# Nanobody design against a DUF4178 domain-containing protein from *Acinetobacter*

The target is a DUF4178 domain-containing protein from *Acinetobacter*; the sequence shown may be one domain of it. No lab measurement stands behind this page: the structures are predicted, and each effect is called from how a structure prediction model rates the interface.

Target sequence: MQEELLLLEQGYKLVYDLKDWLINKHYDIELTHKITLDTNSIGGLKGNYGLYATDEWWRNIDNGNIETYVTSGTIIGLNEENTFMETNKVTTIKLDNEEREIYGGVDFTNEEIEIRYRNLFKIGNKIVTFYVLDKLKEDDTWNDIIEGRLGILPLVNKIYIKDY

The site mixes greasy and acidic surface. Trp142 stands in a loop beside Asp140 and Asp144. Tyr27, Leu31 and Ile35 line a helix, with Leu45 and Tyr52 nearby, and Leu153, Pro154 and Leu155 form a strand edge. Glu86 and Asp107 add more negative charge.

The binder is a nanobody of 118 residues that meets this site mostly through CDR2, with help from CDR1, CDR3 and some framework. Residues are numbered sequentially along each chain.

Starting design: QVQLVESGGGLVRPGGSLRLSCAASGSTIDAYAMGWYRQAPGKQRELVARISFLRNTKYADSVKGRFTISRDNAKNAVYLQMNSLKPEDTAVYYCNAVDMTKDPEEYWGQGTQVTVSS

In silico complex, binder last:
Amino acid sequence: MQEELLLLEQGYKLVYDLKDWLINKHYDIELTHKITLDTNSIGGLKGNYGLYATDEWWRNIDNGNIETYVTSGTIIGLNEENTFMETNKVTTIKLDNEEREIYGGVDFTNEEIEIRYRNLFKIGNKIVTFYVLDKLKEDDTWNDIIEGRLGILPLVNKIYIKDY
Amino acid sequence: QVQLVESGGGLVRPGGSLRLSCAASGSTIDAYAMGWYRQAPGKQRELVARISFLRNTKYADSVKGRFTISRDNAKNAVYLQMNSLKPEDTAVYYCNAVDMTKDPEEYWGQGTQVTVSS
Repeated sequence: MQEELLLLEQGYKLVYDLKDWLINKHYDIELTHKITLDTNSIGGLKGNYGLYATDEWWRNIDNGNIETYVTSGTIIGLNEENTFMETNKVTTIKLDNEEREIYGGVDFTNEEIEIRYRNLFKIGNKIVTFYVLDKLKEDDTWNDIIEGRLGILPLVNKIYIKDY
Repeated sequence: QVQLVESGGGLVRPGGSLRLSCAASGSTIDAYAMGWYRQAPGKQRELVARISFLRNTKYADSVKGRFTISRDNAKNAVYLQMNSLKPEDTAVYYCNAVDMTKDPEEYWGQGTQVTVSS
């Protein structure tokens, strides 16, 4: 909350909010729940903090019961289609205080918010990403965001971008 | 019981781009883990990129920043956007689907050739 208010004061714009993104994703949320609850499945979220995107899950984020992770950096690469297509933009981010770059993407397809914020995803802009670190059933890595942590799934919660 | 058909391969010069498509039929891909693998002559098949049903992605180090995997569950399809192609990217590219159950099954396409040459 206070960190986000400081970003807005510094001229960052909120360009992605998971809660808003999920408003029309009832099928995808229900599928996630079914896989969590299916004892035959070895994939999916474990459910340690409640079912994905439920009120309990959000309360566990708000109460600090779910670990969070924040990255801050500069967009140094973009990978996108050259033709008109509502697909993912994938950024390469040089982290502010680290030697490493992260390569990540957020699916902006079918999201009107992405269209109006598309111009902010450009090389040179500052970006701050807030992640929620949920648990996977399988002991594997499904991300390029957090190195060496098996069974953790970093879910993008919010993205802030500052245009120059 | 899913069938996978790749398309979009071809000949391209270094620095060029290609977009591979994987059309799935026989079942929806919504709950499947999807991926792209490649096999160059004389080499073992290797992971290029994979995408979970939650759209989380993992890439081989050799393709990070150049390749993007995506899925469109409404079209029952998976894509691989390949930019800044290099001769070492020359391979047959295969689409893969994994049913993530306690007895997992993998399904493979027949492959599409990508050749990067001057």

## 1. F53Y/T57Q/T101L

F53Y, T57Q and T101L together come out ahead in the prediction, and all three carry forward. In CDR2, Phe53 lies against the target's Thr32, Ile35 and Gly44; Tyr53 keeps those contacts and adds an H-bond to the backbone of Leu45. Gln57 brushes more of the target than Thr57 did. In CDR3, Leu101 settles on Lys34 and Ile35, where Thr101 made only slight contact. A likely reason is that the larger side chains cover more surface, though the trial doesn't separate the three swaps.

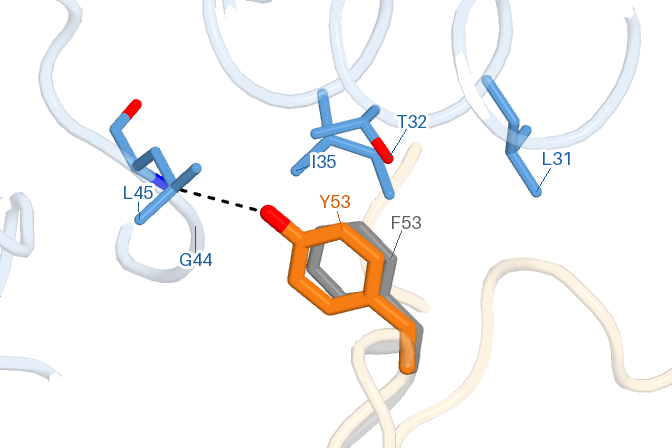
F53Y near the target's Leu31, Thr32, Ile35, Gly44 and Leu45, with the old side chain gray, the new one orange and the target blue. These views use one predicted model apiece and draw its polar contacts as dashes; the description keeps to bonds found in a majority of the models.

## 2. A33N/L54I

With A33N in CDR1 and L54I in CDR2, the design again comes out ahead in the prediction, and both swaps join the best design so far. Asn33 still rests on the target's Trp142, as Ala33 did. Ile54 keeps the old leucine's contacts with Thr32, Leu45 and Tyr52 and also reaches Leu155. That extra greasy contact may help, but the gain can't be assigned to either swap alone.

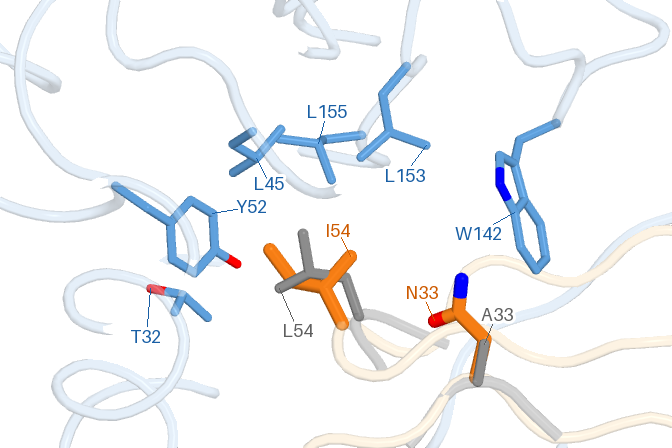
A33N and L54I beside the target's Thr32, Leu45, Tyr52, Trp142, Leu153 and Leu155.

## 3. D30V/Q57T

The pair D30V and Q57T comes out behind in the prediction, so the best design so far stands. Asp30, in CDR1, lies on the target's Tyr27 and H-bonds to it. Val30 touches Tyr27, Asp28 and Leu31 but has no polar group to offer. In CDR2, Gln57 H-bonds to Asn88, and the shorter Thr57 loses that bond. The lost polar contacts probably matter, in a proportion this trial leaves open.

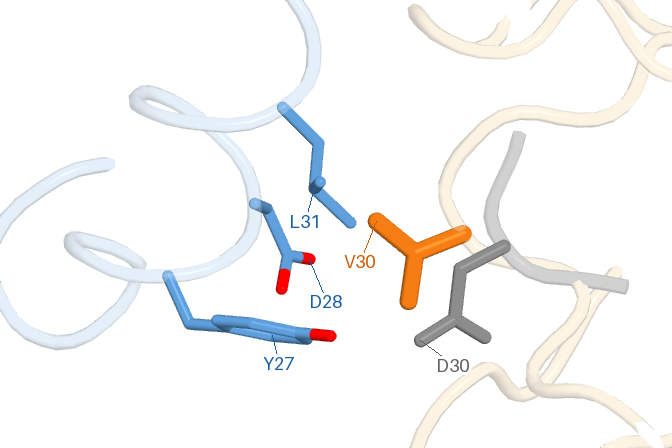
D30V beside the target's Tyr27, Asp28 and Leu31.

## 4. R55H/P104M

R55H and P104M leave the design level with the best so far in the prediction, and neither is kept. Arg55, in CDR2, forms salt bridges with the target's Glu86 and Asp107; His55 keeps only an H-bond to Asp107. In CDR3, Met104 sits against Ile42 just as Pro104 does. The loss of charge pairing looks costly on paper, yet the prediction shows no clear penalty, and the contacts don't settle why.

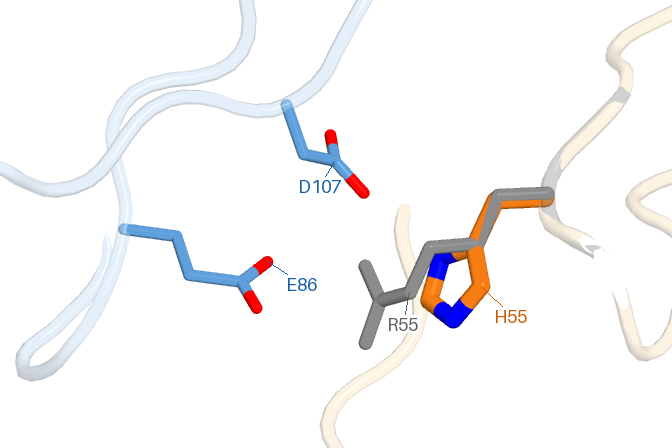
R55H beside the target's Glu86 and Asp107.

## 5. I51G/Y53F

I51G and Y53F, both in CDR2, come out far behind in the prediction, and the best design so far stands. The model no longer places the binder reliably, so there are no new contacts to compare. Before the swaps, Tyr53 covers the target's Thr32, Ile35 and Gly44 and H-bonds to the Leu45 backbone, while Ile51 only grazes Trp142. So slight a contact at position 51 doesn't explain a collapse, and the two swaps remain entangled.

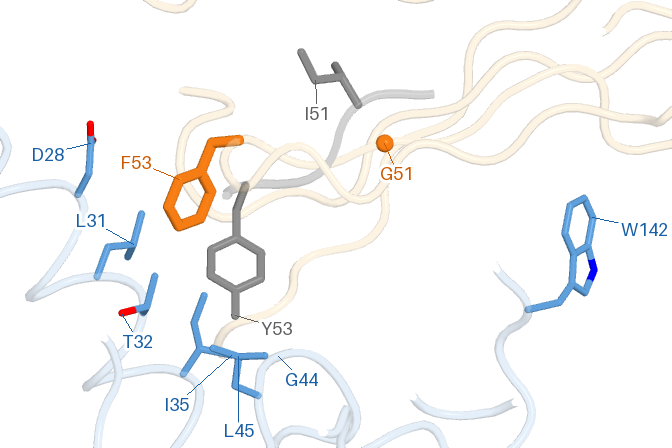
I51G and Y53F near the target's Asp28, Leu31, Thr32, Ile35, Gly44, Leu45 and Trp142.

## 6. D30N/P104E

D30N in CDR1 and P104E in CDR3 come out ahead together in the prediction, and both carry forward. Asn30 gives up the H-bond to the target's Tyr27 but still lies on that ring, touches Leu31 and H-bonds to Asp28. Glu104 replaces a lone contact with Ile42 by H-bonds to Ser41 and to the backbones of Ile42 and Gly43. Its charge does sit near Glu138, a likely drawback. The added polar contacts plausibly outweigh it, with credit shared between the swaps.

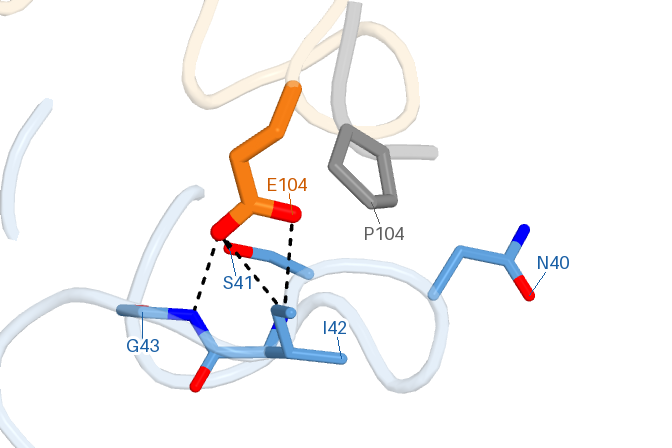
P104E beside the target's Asn40, Ser41, Ile42 and Gly43.

## 7. R50S/Y59R

Swapping R50S and Y59R, both in CDR2, puts the design far behind in the prediction, and the best design so far stands. No reliable placement survives. Arg50 had been salt-bridged to the target's Asp140, H-bonded to the Thr141 backbone and pressed against Trp142; Tyr59 had offered a backbone H-bond to Asp144. Serine is too short and uncharged to replace the arginine, a probable part of the loss, though Y59R may also contribute.

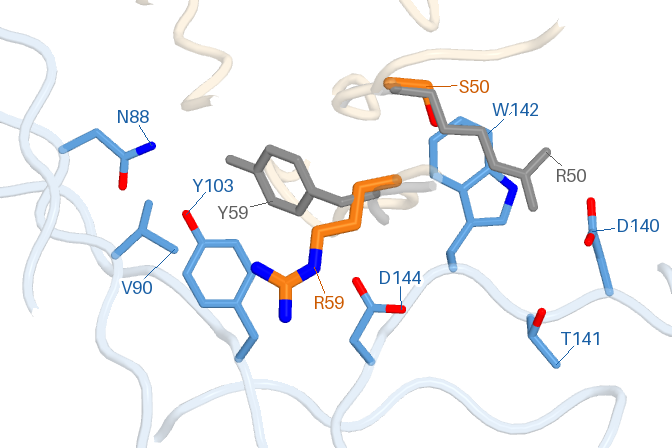
R50S and Y59R near the target's Asn88, Val90, Tyr103, Asp140, Thr141, Trp142 and Asp144, with the variant laid onto the earlier design's pose.

## 8. S52P/Y59A

S52P and Y59A, again in CDR2, come out far behind in the prediction, and neither is kept. The whole pose shifts. Pro52 still touches the target's Trp142 and adds Leu153, but Ala59 loses the backbone H-bond to Asp144 and does little more than graze Gly105. Elsewhere, Asn56 lets go of Leu153 and the Pro154 backbone. Alanine's small size may leave a gap at 59, but the shift blurs the part each swap plays.

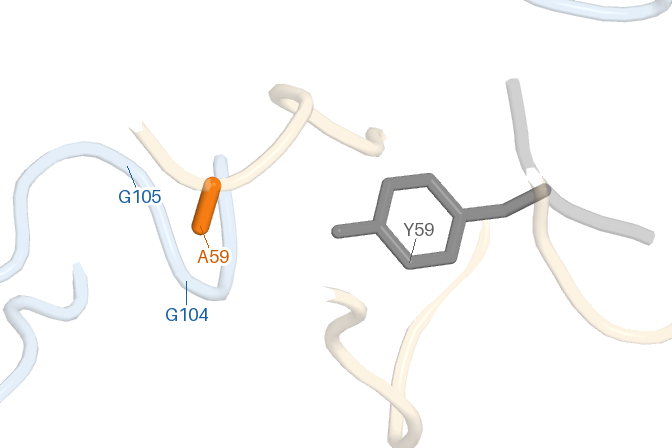
Y59A near the target's Gly104 and Gly105, with the old binder laid onto the new pose.

## 9. Y53R/I54L/Y59F

Three CDR2 swaps, Y53R, I54L and Y59F, finish level with the best design so far in the prediction, so none is carried forward. Arg53 leaves Gly44 and the Leu45 backbone but lies on the target's Leu31 and Ile35 and H-bonds to Thr32 and the Asp28 backbone. Leu54 keeps isoleucine's contacts. Phe59 loses the backbone H-bond to Asp144 and rests on Gly104. Arginine's length and polarity may make up for the lost tyrosine, at least in this company.

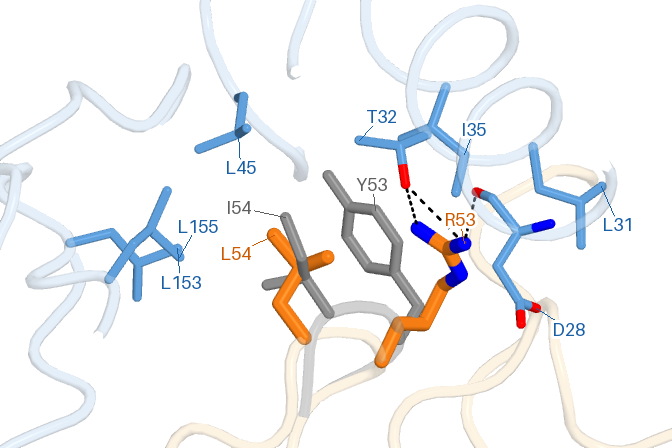
Y53R and I54L near the target's Asp28, Leu31, Thr32, Ile35, Leu45, Leu153 and Leu155.

## 10. N30D/N33T/R55G

N30D and N33T in CDR1, with R55G in CDR2, come out behind in the prediction, and the best design so far stands. Asp30 regains the H-bond to the target's Tyr27 but loses Leu31 and the H-bond to Asp28. Thr33 stays on Trp142. Gly55 has no side chain to replace Arg55, which had rested on Trp21 and salt-bridged to Asp107. That lost charge pairing is a reasonable suspect, not an isolated cause.

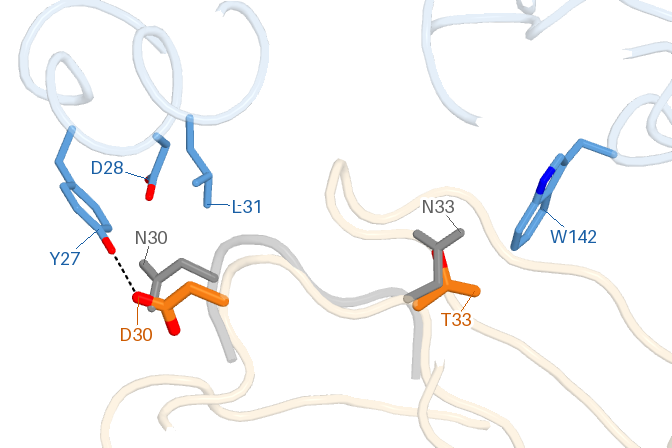
N30D and N33T beside the target's Tyr27, Asp28, Leu31 and Trp142.

## 11. A31G/I51L/S52A

A31G in CDR1, combined with I51L and S52A in CDR2, comes out far behind in the prediction; nothing carries forward. The binder loses its reliable placement. Ala31 had touched the target's Leu31, Ser52 had rested on Trp142, and Ile51 had only skimmed that same tryptophan. All three swaps are small in chemical terms, and the earlier contacts don't explain so large a drop.

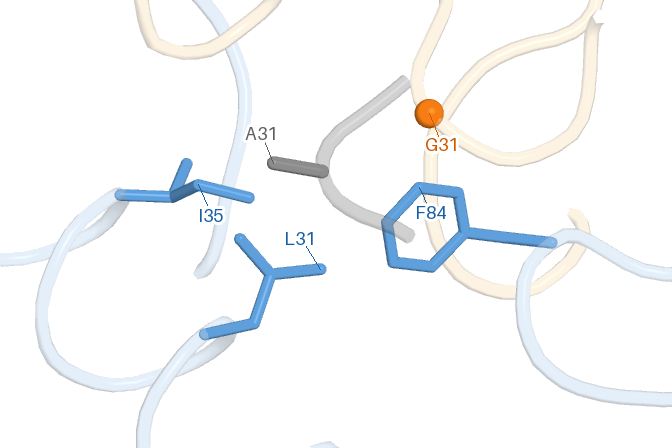
A31G near the target's Leu31, Ile35 and Phe84.

## 12. Y53S/R55G

Y53S and R55G in CDR2 come out far behind in the prediction, leaving the best design so far in place. The model finds no dependable pose. Tyr53 had covered the target's Thr32, Ile35 and Gly44 and bonded to the Leu45 backbone; Arg55 had paired with Asp107 and rested on Trp21. Serine and glycine are both much smaller, so losing two large side chains at once probably strips the loop of its grip.

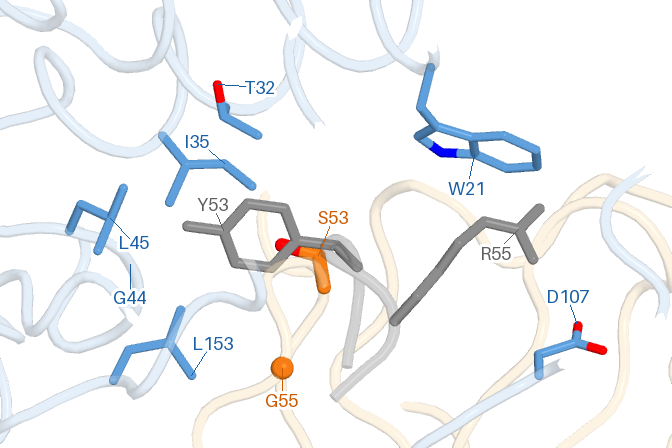
Y53S and R55G near the target's Trp21, Thr32, Ile35, Gly44, Leu45, Asp107 and Leu153.

## 13. I51P/K58D/Y59F

The CDR2 trio I51P, K58D and Y59F comes out far behind in the prediction, and the best design so far stands. Again, no reliable placement remains. Lys58 had salt-bridged to the target's Asp144, H-bonded to Thr141 and the Asn143 backbone, and lain along Trp142. Aspartate reverses the charge beside an acidic patch, so repulsion is a likely contributor, though I51P and Y59F change alongside it.

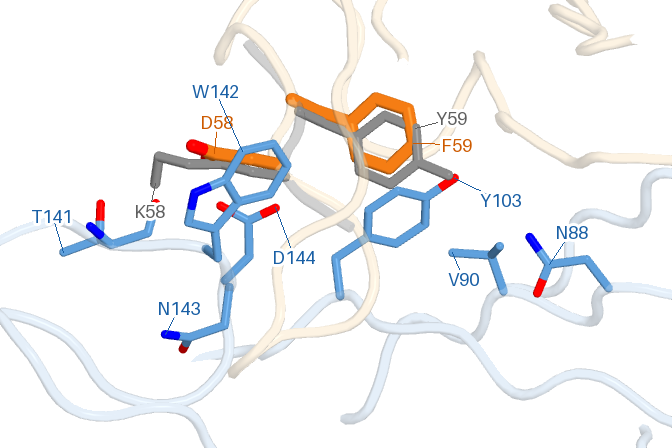
K58D and Y59F near the target's Asn88, Val90, Tyr103, Thr141, Trp142, Asn143 and Asp144, with the variant laid onto the earlier design's pose.

## 14. S52T/Y53F/Y59A

S52T, Y53F and Y59A in CDR2 come out far behind in the prediction, and none is kept. Thr52 still rests on the target's Trp142, and Ala59 retains the backbone H-bond to Asp144. Phe53 keeps its neighbors Thr32, Ile35 and Gly44 but, lacking a hydroxyl, loses the H-bond to the Leu45 backbone. Arg55 trades its Asp107 salt bridge for one with Glu112. These changes seem too modest to explain the full drop.

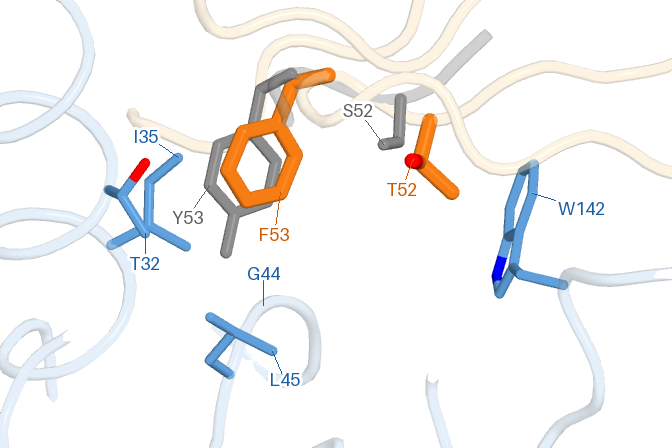
S52T and Y53F near the target's Thr32, Ile35, Gly44, Leu45 and Trp142.

## 15. R55G/N56F/Q57T

R55G, N56F and Q57T, three neighbors in CDR2, come out far behind in the prediction, so the best design so far stands. Gly55 abandons the target's Trp21 and Asp107. Phe56 stays on Leu153 and touches Pro154, but loses Trp142 and the H-bond to the Pro154 backbone. Thr57 gives up the H-bond to Asn88. The likely common thread is lost polar contact, with the three contributions unseparated.

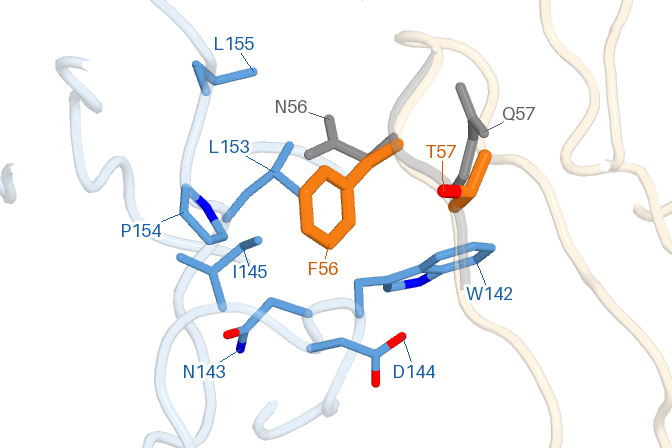
N56F and Q57T near the target's Trp142, Asn143, Asp144, Ile145, Leu153, Pro154 and Leu155.

## 16. Y53F/L101I

Y53F in CDR2 and L101I in CDR3 come out behind in the prediction, and neither carries forward. Phe53 covers the same target residues, Thr32, Ile35 and Gly44, without the H-bond to the Leu45 backbone. Ile101 stays on Lys34 and Ile35, as Leu101 did. The missing hydroxyl at 53 is the clearest difference at the swapped positions, but a subtler effect of isoleucine can't be excluded.

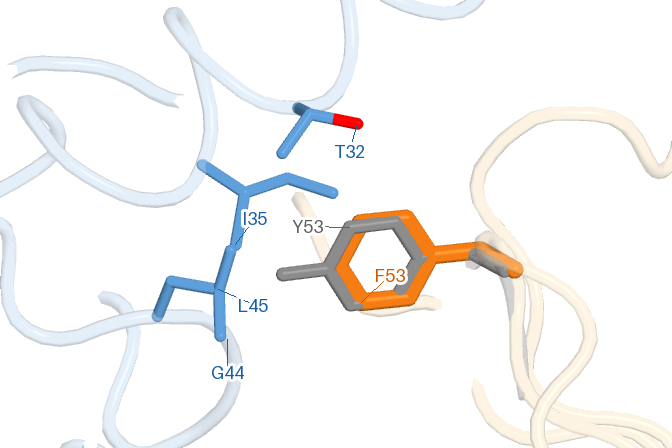
Y53F beside the target's Thr32, Ile35, Gly44 and Leu45.

## 17. R50S/Y59N

R50S and Y59N in CDR2 come out far behind in the prediction, and the best design so far stands. Asn59 keeps the backbone H-bond to the target's Asp144 and adds a side-chain one. Ser50, however, makes no lasting contact, so the salt bridge to Asp140 and the H-bond to the Thr141 backbone vanish. Asn33 and Ser52 also leave Trp142. The lost charge and size at 50 look like the main suspects, though Y59N isn't cleared.

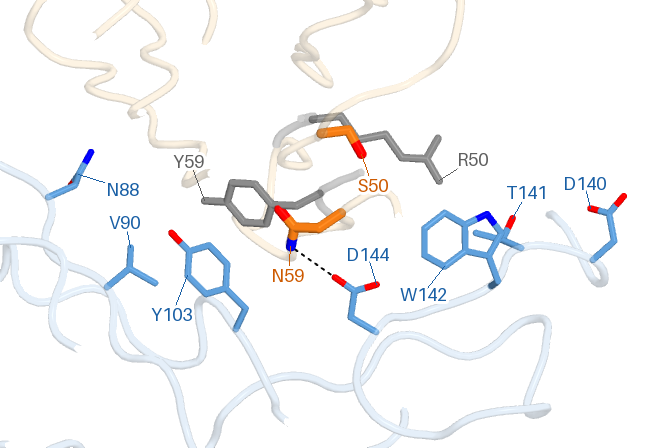
R50S and Y59N near the target's Asn88, Val90, Tyr103, Asp140, Thr141, Trp142 and Asp144.

## The overall best

The best design overall is the one reached in trial 6. It carries D30N, A33N, F53Y, L54I, T57Q, T101L and P104E, and comes out far ahead of the starting design in the prediction.

Final design: QVQLVESGGGLVRPGGSLRLSCAASGSTINAYNMGWYRQAPGKQRELVARISYIRNQKYADSVKGRFTISRDNAKNAVYLQMNSLKPEDTAVYYCNAVDMLKDEEEYWGQGTQVTVSS

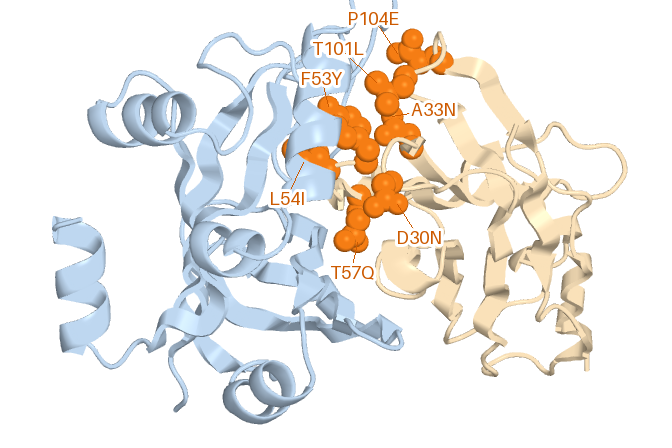
The whole final complex, with the target pale blue, the binder pale orange and the side chains that differ from the start shown as orange spheres.

## What this target wants from a binder

The predictions favor a CDR2 that is both greasy and positively charged. Arg50 and Lys58 answer the target's Asp140 and Asp144 around Trp142; keep long, positive side chains there and avoid short or acidic ones. Arg55 pairs with Asp107. Histidine is tolerated there alongside P104M, while glycine appears only in designs that fall behind.

Position 53 wants a large side chain with a polar end. Tyrosine serves well and arginine holds level in company, whereas phenylalanine and serine appear only in losing combinations. Position 54 suits either leucine or isoleucine against Leu45, Tyr52 and Leu155. Asn56 and Gln57 are worth keeping for their H-bonds to the Pro154 backbone and Asn88.

Positions 51 and 52 call for caution: every swap tried there belongs to a design that falls far behind, for reasons the contacts leave unclear. At 59, phenylalanine is tolerated once, while alanine, asparagine and arginine occur only in much weaker designs.

In CDR1, Asn30 and Asn33 suit Tyr27, Asp28 and Trp142. In CDR3, a greasy Leu101 covers Lys34 and Ile35, and Glu104 bonds along Ser41 to Gly43 despite nearby Glu138. Because every trial combines swaps, these are leanings to test one position at a time, and whether any of these designs really binds is unknown.